# Side-chain substitutions in a minibinder against a Pab87-related domain

The target was a peptidase S12 Pab87-related C-terminal domain-containing protein from Bacteroidota, and the sequence used may be a single domain of it. The site was a largely hydrophobic patch of β-strands and neighbouring loops, with several polar and acidic side chains.

Target sequence: MPVEQLQNYVGTYEIDKDFKLIIKLKNDQLFAEATGQNALPIFAESETLFFLKVVDAQLEFEKNDKNEIVKLFLLQNGNRIEAKRTE

The starting design, a helical minibinder of 90 residues: NDDEPVTEEELEELEREHPELARLIRRFRRFERERELRSPEGRRAMRELQQKLAILEARLQFGGSGEERRSLRLQIRAARAALAEGRRRQ

In silico complex, binder last:
């Protein structure tokens, strides 16, 4: 995936007021950081589906009709948890 | 253990530090006591508590300080115990 496309995923995604995922780009690698603690690398499986290696979880990004990323879903333990983009 | 009752002190901590979860548990338990978990409102109370549990479990897996993990485990145990009690009574 081209590096300039990686920037499109960068942002803050809120699950609830106490649980946010911050997607960051560092050295051409995307990371997901929960609650400001652990920034974990994420890896593309497709344009909209990313997975983590350190935990058994996936992030499914959703684009609107303007091809803008507006939310993600945390896929874990058979659950699909919505996180709306706030930044 | 997931099924162990939450202590009085732990309930006080939940009410003080996690009032939203405490409200979800109280609402769920009220429908359980009234044997109304199968009503639309009872089912919604159950789903909301189950959803909160899923979020807490996910948050725990993303790590955190030892104190944050302790707090998450308390919240998870409380939610699980309430849901397990409801299943036995239905």
């Amino acid at each position: 995936m081209p590096v300039e496309q990686l920037q499109n995923y960068v942002g803050t995604y809120e699950i609830d007021k106490d649980f946010k995922l911050i997607i960051k780009l560092k050295n051409d690698q995307l990371f997901a950081e929960a609650t400001g603690q652990n920034a974990l690398p994420i890896f593309a499986e497709s344009e909209t589906l990313f997975f983590l290696k350190v935990v058994d979880a996936q992030l499914e990004f959703e684009k609107n009709d303007k091809n803008e990323i507006v939310k993600l879903f945390l896929l874990q333990n058979g659950n699909r948890i919505e996180a709306k983009r706030t930044e | 253990n997931d099924d162990e009752p939450v202590t009085e002190e732990e309930l006080e901590e939940l009410e003080r530090e996690h009032p939203e979860l405490a409200r979800l548990i109280r609402r769920f338990r009220r429908f359980e006591r009234e044997r109304e978990l199968r009503s639309p409102e009872g089912r919604r109370a159950m789903r909301e508590l189950q959803q909160k549990l899923a979020i807490l479990e996910a948050r725990l897996q993303f790590g955190g300080s030892g104190e944050e993990r302790r707090s998450l485990r308390l919240q998870i145990r409380a939610a699980r115990a309430a849901l397990a009690e409801g299943r036995r009574r239905q």

All structures and outcomes here were predicted by computation, with no experimental check. Each variant was built on the best design so far, the incumbent, and compared with it.

## Variant 1: p.Arg59His

Binder Arg59, in helix 3, lay against target Asp18 and Phe19 and hydrogen-bonded to the Asp18 backbone. The p.Arg59His mutant was predicted to bind about as well as the incumbent and was not kept. His59 stayed on Phe19 but moved its backbone hydrogen bond to target Thr35, which it also touched. Together with small shifts elsewhere, this looked like an even trade.

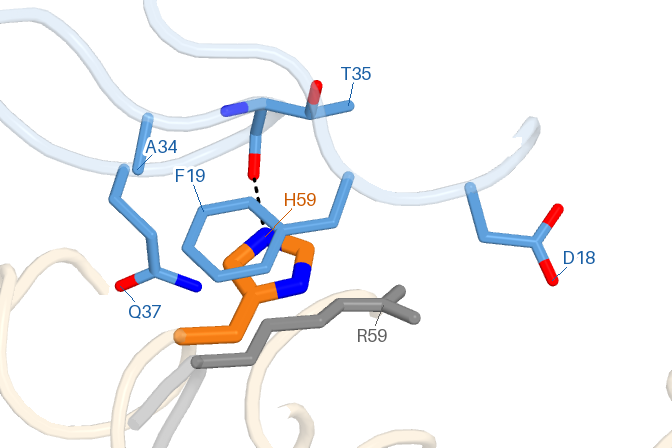
Binder p.Arg59His near target Asp18, Phe19 and Thr35, with the old side chain gray, the new one orange and target residues blue. Here and below, any dashes link polar atoms that lie close in one sampled model; the text counts only contacts that most of the models share.

## Variant 2: p.Ala54Phe

Binder Ala54, also in helix 3, rested against target Asn79. Following p.Ala54Phe, the modelled complex was less stable. The ring found no partner beyond Asn79, and a polar amide probably offered little reward for so much hydrophobic bulk.

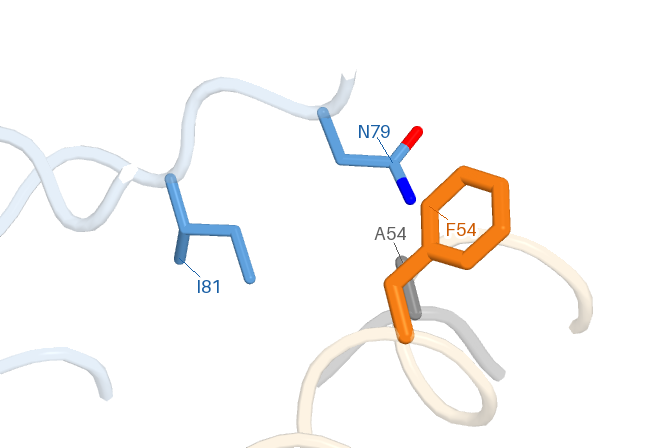
Binder p.Ala54Phe beside target Asn79 and Ile81.

## Variant 3: p.Ala54Gly and p.Ile55Leu

Next to the Ala54 contact with target Asn79, binder Ile55 sat on target Ile15 and Ile81. The computed call on replacing them with glycine and leucine was strongly unfavorable. The binder could no longer be placed reliably, leaving no contacts to interpret. Glycine may have loosened the helix while leucine's different branching spoiled the fit.

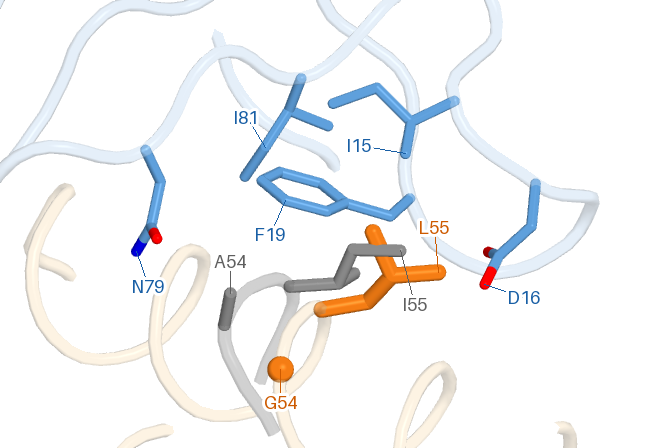
Binder p.Ala54Gly and p.Ile55Leu with target Ile15, Asn79 and Ile81.

## Variant 4: p.Phe62Tyr

Binder Phe62, at the end of helix 3, nestled among target Phe19, Leu21, Ala34, Leu40, Leu52 and Leu74. The tyrosine mutant was expected to bind far less avidly than the incumbent, and its position on the target was uncertain. Tyrosine adds only a hydroxyl, but this greasy pocket probably lacked the room or a hydrogen-bond partner for it.

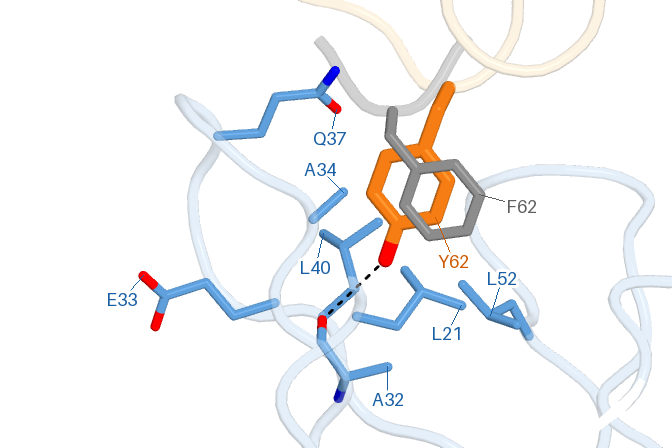
Binder p.Phe62Tyr among target Leu21, Ala34, Leu40 and Leu52.

## Variant 5: p.Ala58Val

Binder Ala58, in helix 3, just grazed target Phe19, Leu74, Gln76 and Ile81. With valine there, the complex was predicted to be less stable, and no dependable arrangement emerged. Light contact need not mean spare room: the branched side chain may have held the helix off the target.

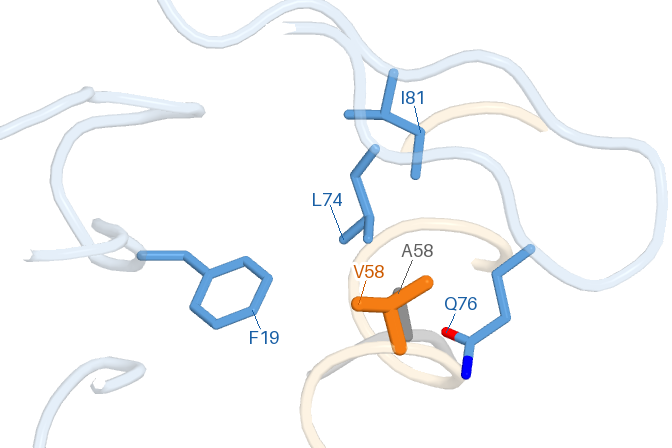
Binder p.Ala58Val facing target Phe19, Leu74, Gln76 and Ile81.

## Variant 6: p.Ala54Gln and p.Ile55Val

These substitutions replaced the binder's alanine on target Asn79 and its isoleucine on target Ile15 and Ile81. Their predicted effect on binding was unfavorable. Gln54 gained a hydrogen bond to Asn79, while Val55 kept Ile15 and exchanged Ile81 for target Phe19. The new bond may not have repaid the altered packing, though neither substitution was tested alone.

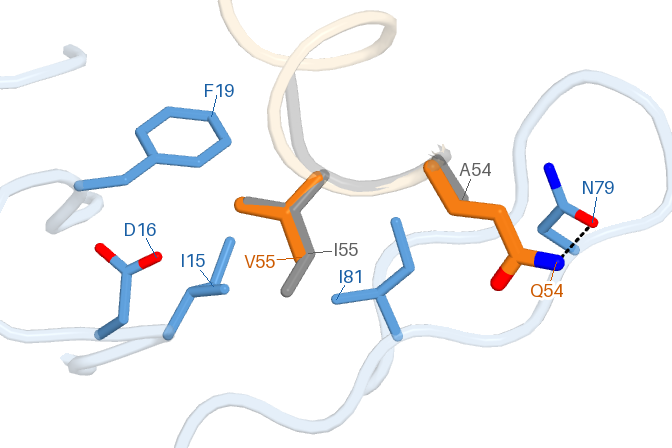
Binder p.Ala54Gln and p.Ile55Val with target Ile15, Phe19, Asn79 and Ile81.

## Variant 7: p.Ala54Gly

This substitution removed only the binder methyl group that met target Asn79. The mutant was predicted to bind less avidly than the incumbent. Gly54 hardly reached target Asn79 or Ile81, suggesting lost packing or a floppier helix. The penalty was smaller than in variant 3, so p.Ile55Leu had probably added its own cost there.

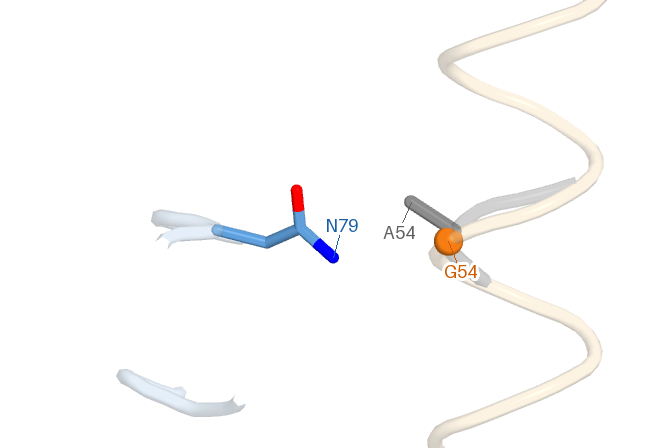
Binder p.Ala54Gly next to target Asn79.

## Variant 8: p.Glu32Met, p.Glu68Met and p.Leu74Ala

Binder Glu32 (helix 2) and Leu74 (helix 4) had no lasting target contact, and Glu68 (helix 4) only brushed target Thr35 and Gln37. Following the three substitutions, the modelled complex was about equally stable, and the starting design remained the incumbent. Met68 settled against Gln37, with no evident net benefit.

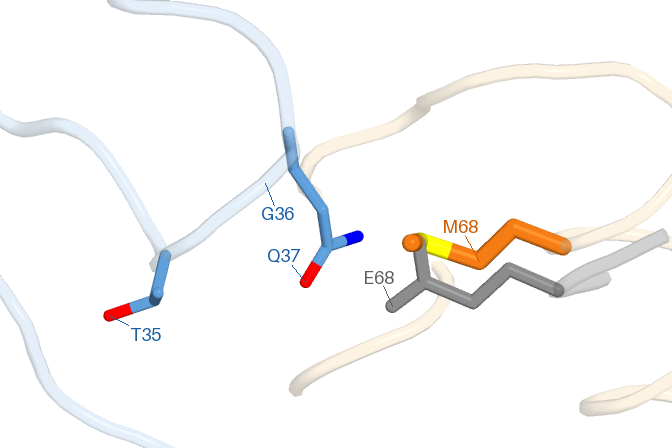
Binder p.Glu68Met near target Thr35, Gly36 and Gln37.

## Variant 9: p.Gln61Ser

Binder Gln61, in helix 3, leaned on target Gln76 and hydrogen-bonded to it. The computed call on p.Gln61Ser was favorable, and this variant became the incumbent. Ser61 kept the hydrogen bond without the packing. A short side chain plausibly made the same bond with less crowding and less flexibility to give up.

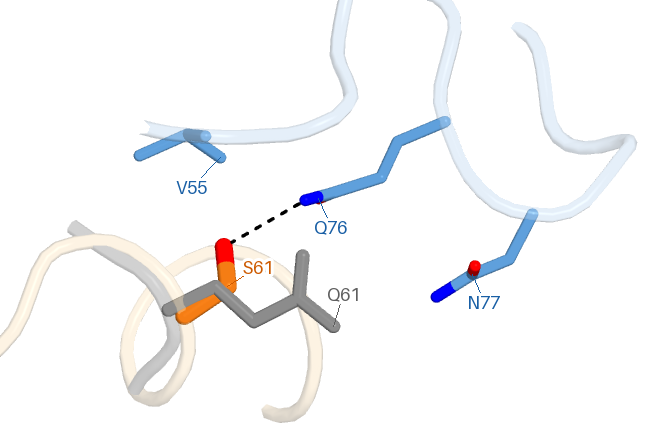
Binder p.Gln61Ser with target Val55, Gln76 and Asn77.

## Variant 10: p.Gly63Thr and p.Gly64His

In the binder loop after helix 3, Gly63 skimmed target Gln37 and Gly64 bonded to it through the backbone. The double mutant was expected to bind more avidly than the incumbent, and both substitutions were carried forward. Thr63 pressed against Gln37, His64 preserved the backbone hydrogen bond, and binder Phe62 reached target Val55. Replacing two glycines may have steadied the loop, but their separate contributions were unknown.

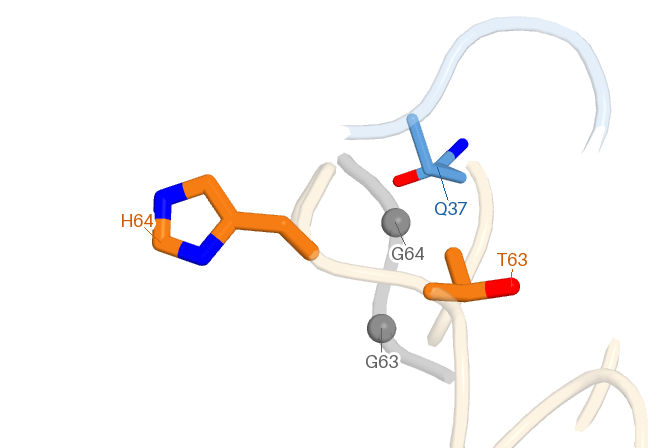
Binder p.Gly63Thr and p.Gly64His beside target Gln37.

## Variant 11: p.Ser61Val

Binder Ser61 held the hydrogen bond to target Gln76. Following p.Ser61Val, the predicted complex was less stable. Valine touched target Val55 instead, and although some contacts appeared elsewhere, binder Lys52 lost its salt bridge to target Asp16 and binder Ile55 left target Ile15. Without its polar anchor, the helix may have shifted.

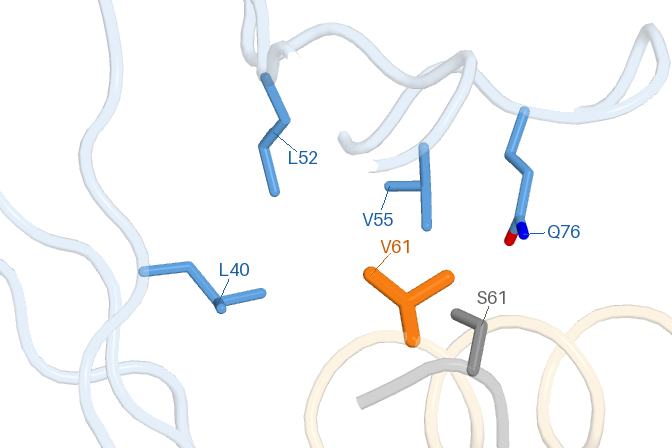
Binder p.Ser61Val near target Val55 and Gln76.

## Variant 12: p.Phe31Leu, p.Arg59Tyr and p.Thr63Gly

Binder Phe31, in helix 2, had no consistent target contact, Arg59 lay on target Asp18 and Phe19, and Thr63 lay on target Gln37. The predicted effect of changing all three was strongly unfavorable. Tyr59 met target Phe19, Ala34 and Thr35 and bonded to the Thr35 backbone. Gly63 scarcely reached Gln37 and binder Phe62 lost target Val55, so a looser loop may have been part of the cost.

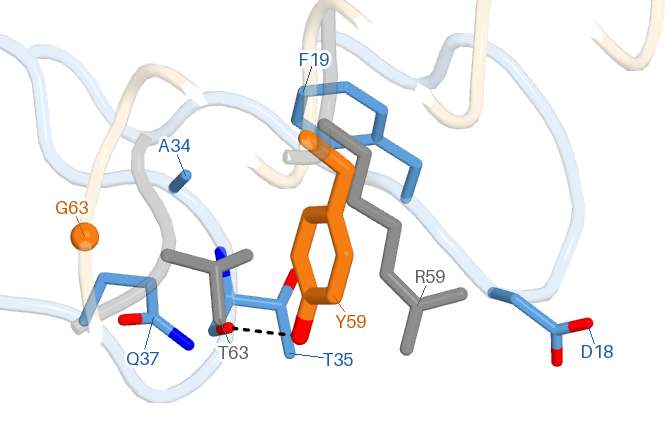
Binder p.Arg59Tyr and p.Thr63Gly with target Phe19, Ala34, Thr35 and Gln37.

## Variant 13: p.Arg59Tyr and p.Thr63Gly

This variant kept binder Phe31 while replacing the same arginine on target Asp18 and Phe19 and threonine on target Gln37. It was predicted to bind less avidly than the incumbent. Tyr59 made the same contacts as before and the loop found new hydrogen bonds to Gln37, but binder Ala58 and Phe62 lost target Phe19 and Val55, respectively. The milder decline than in variant 12 implicated p.Phe31Leu there, perhaps through the binder's own fold.

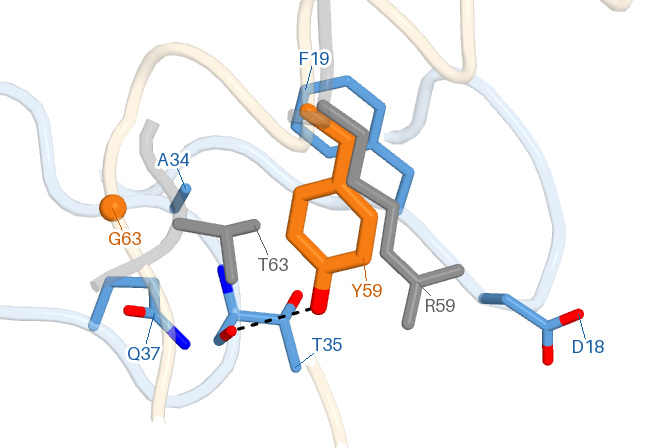
Binder p.Arg59Tyr and p.Thr63Gly near target Asp18, Phe19, Thr35 and Gln37.

## Variant 14: p.Glu20Ser and p.Arg59Phe

Binder Glu20, in helix 2, made glancing contact with target Lys17, while Arg59 rested on target Asp18 and Phe19. After both substitutions, the modelled complex was much less stable. Phe59 spread over target Ile15, Phe19, Ala34 and Thr35, and nearby binder residues gained contacts, but binder Ala58 lost Phe19 and Phe62 lost target Leu21. The ring may have disturbed the seating of Phe62, though a cost from Ser20 could not be excluded.

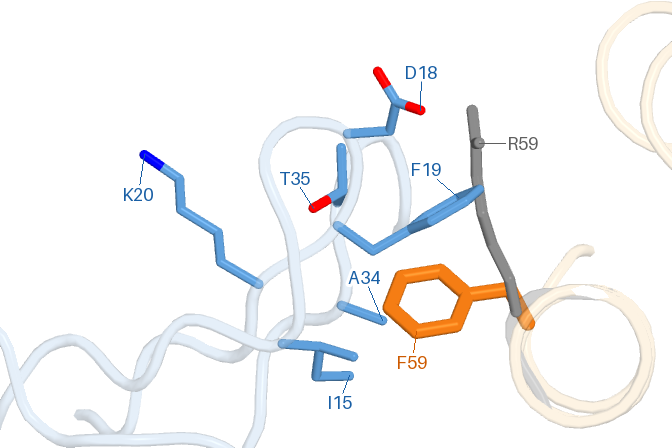
Binder p.Arg59Phe among target Ile15, Phe19, Ala34 and Thr35.

## Variant 15: p.Glu57Phe, p.Ala58Tyr and p.Arg59Met

Along binder helix 3, Glu57 brushed target Gln76, Ala58 sat on target Phe19, and Arg59 touched target Asp18 and Phe19. The computed call on this trio was strongly unfavorable, and the binder had no trustworthy placement. Since even valine had been costly at position 58, crowding by tyrosine was a reasonable but unproven suspect.

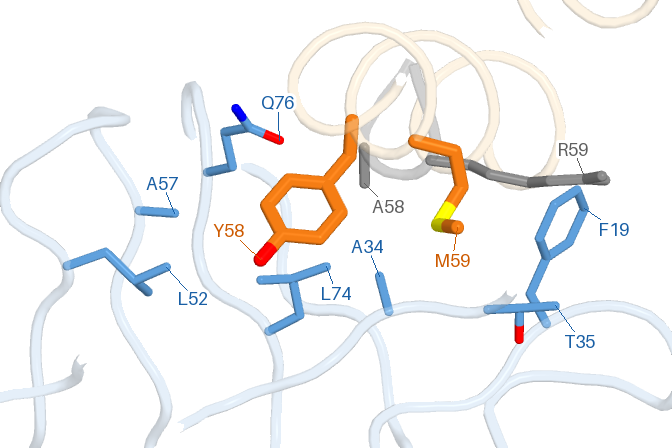
Binder p.Ala58Tyr and p.Arg59Met with target Phe19, Leu74 and Gln76.

## Variant 16: p.Ser61Asp and p.His64Leu

Binder Ser61 hydrogen-bonded to target Gln76, and the His64 backbone to target Gln37. The double mutant was expected to bind less avidly than the incumbent. Both bonds survived, and the new side chains added packing on target Val55, Gln76 and Asn38, but binder Ala58 lost target Phe19 and Phe62 lost Val55. A charge beside hydrophobic Val55 may have been costly, although Asp61 was not tested alone.

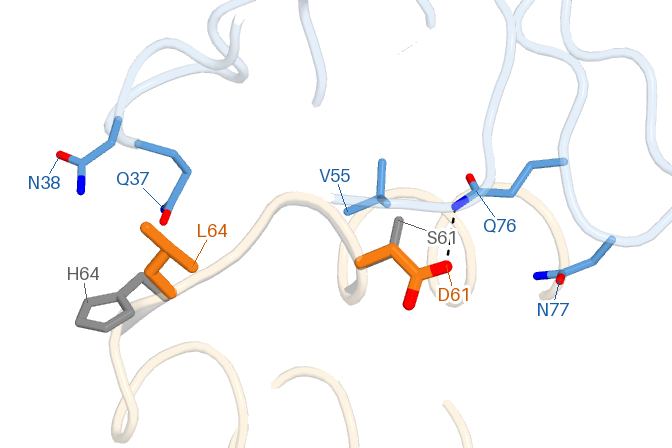
Binder p.Ser61Asp and p.His64Leu with target Gln37, Asn38, Val55 and Gln76.

## Variant 17: p.Gln51His, p.Arg59His and p.Glu68Lys

Binder Gln51, in helix 3, had no regular target partner, Arg59 lay on target Asp18 and Phe19, and Glu68 by now hydrogen-bonded to target Gln37. Following these substitutions, the predicted complex was more stable, and all three entered the incumbent. His51 remained uninvolved, His59 touched only Phe19, and Lys68 merely grazed Gln37. Binder His64 gained target Asn38, while Ala58 and Phe62 lost some packing. The contacts did not explain the gain, and p.Arg59His alone had been neutral in the starting design.

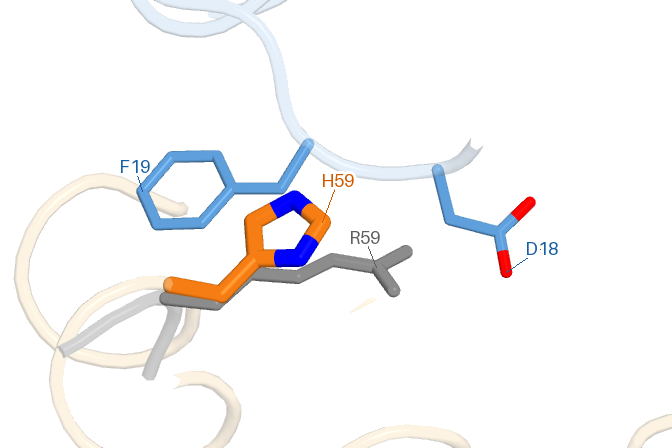
Binder p.Arg59His beside target Asp18 and Phe19.

## Variant 18: p.Lys68Ala

Binder Lys68 made only faint contact with target Gln37. The computed call on p.Lys68Ala was neutral, so the incumbent stayed. Alanine touched Gln37 just as lightly, suggesting that lysine's length and charge contributed little.

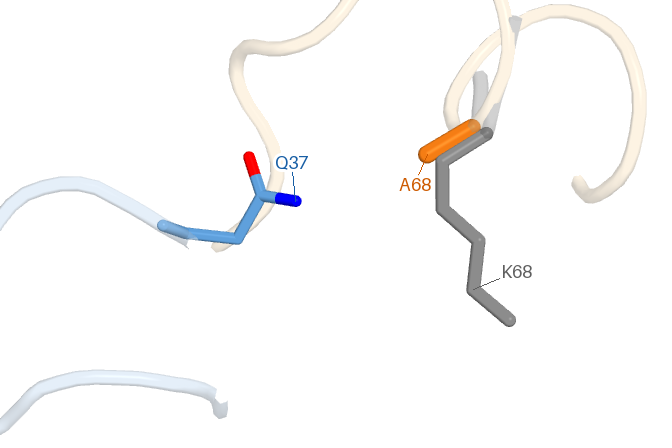
Binder p.Lys68Ala near target Gln37.

## The final design

The best design overall was variant 17, carrying p.Gln51His, p.Arg59His, p.Gln61Ser, p.Gly63Thr, p.Gly64His and p.Glu68Lys. It was predicted to bind far better than the starting design, with a confidently modelled interface.

Final sequence: NDDEPVTEEELEELEREHPELARLIRRFRRFERERELRSPEGRRAMRELQHKLAILEAHLSFTHSGEKRRSLRLQIRAARAALAEGRRRQ

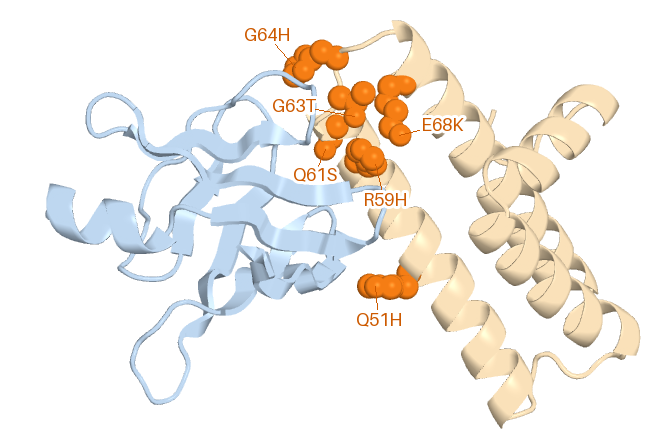
The whole final complex, with the target pale blue, the binder pale orange and side chains that differ from the start as orange spheres.

## What this target wants from a binder

The predictions favored a helix that placed Phe62 among target Leu21, Leu40, Leu52 and Leu74, and Ile55 on target Ile15 and Ile81, with alanines at binder positions 54 and 58. Around that core, binder Lys52 paired with target Asp16, and a small, neutral Ser61 bonded to target Gln76. Histidine or arginine suited binder position 59 over target Phe19. In the binder loop, Thr63 and His64 together were preferred to glycines, meeting target Gln37 and Asn38, while the His64 and Ser65 backbones bonded to Gln37. Binder position 68 appeared tolerant.

The predictions disfavored a hydroxyl on binder Phe62, extra bulk at 58, glycine or phenylalanine at 54, and valine at 61. Combinations that replaced Ile55 or Phe31, or put tyrosine or phenylalanine at 59 or aspartate at 61, also fared worse, even when they added contacts.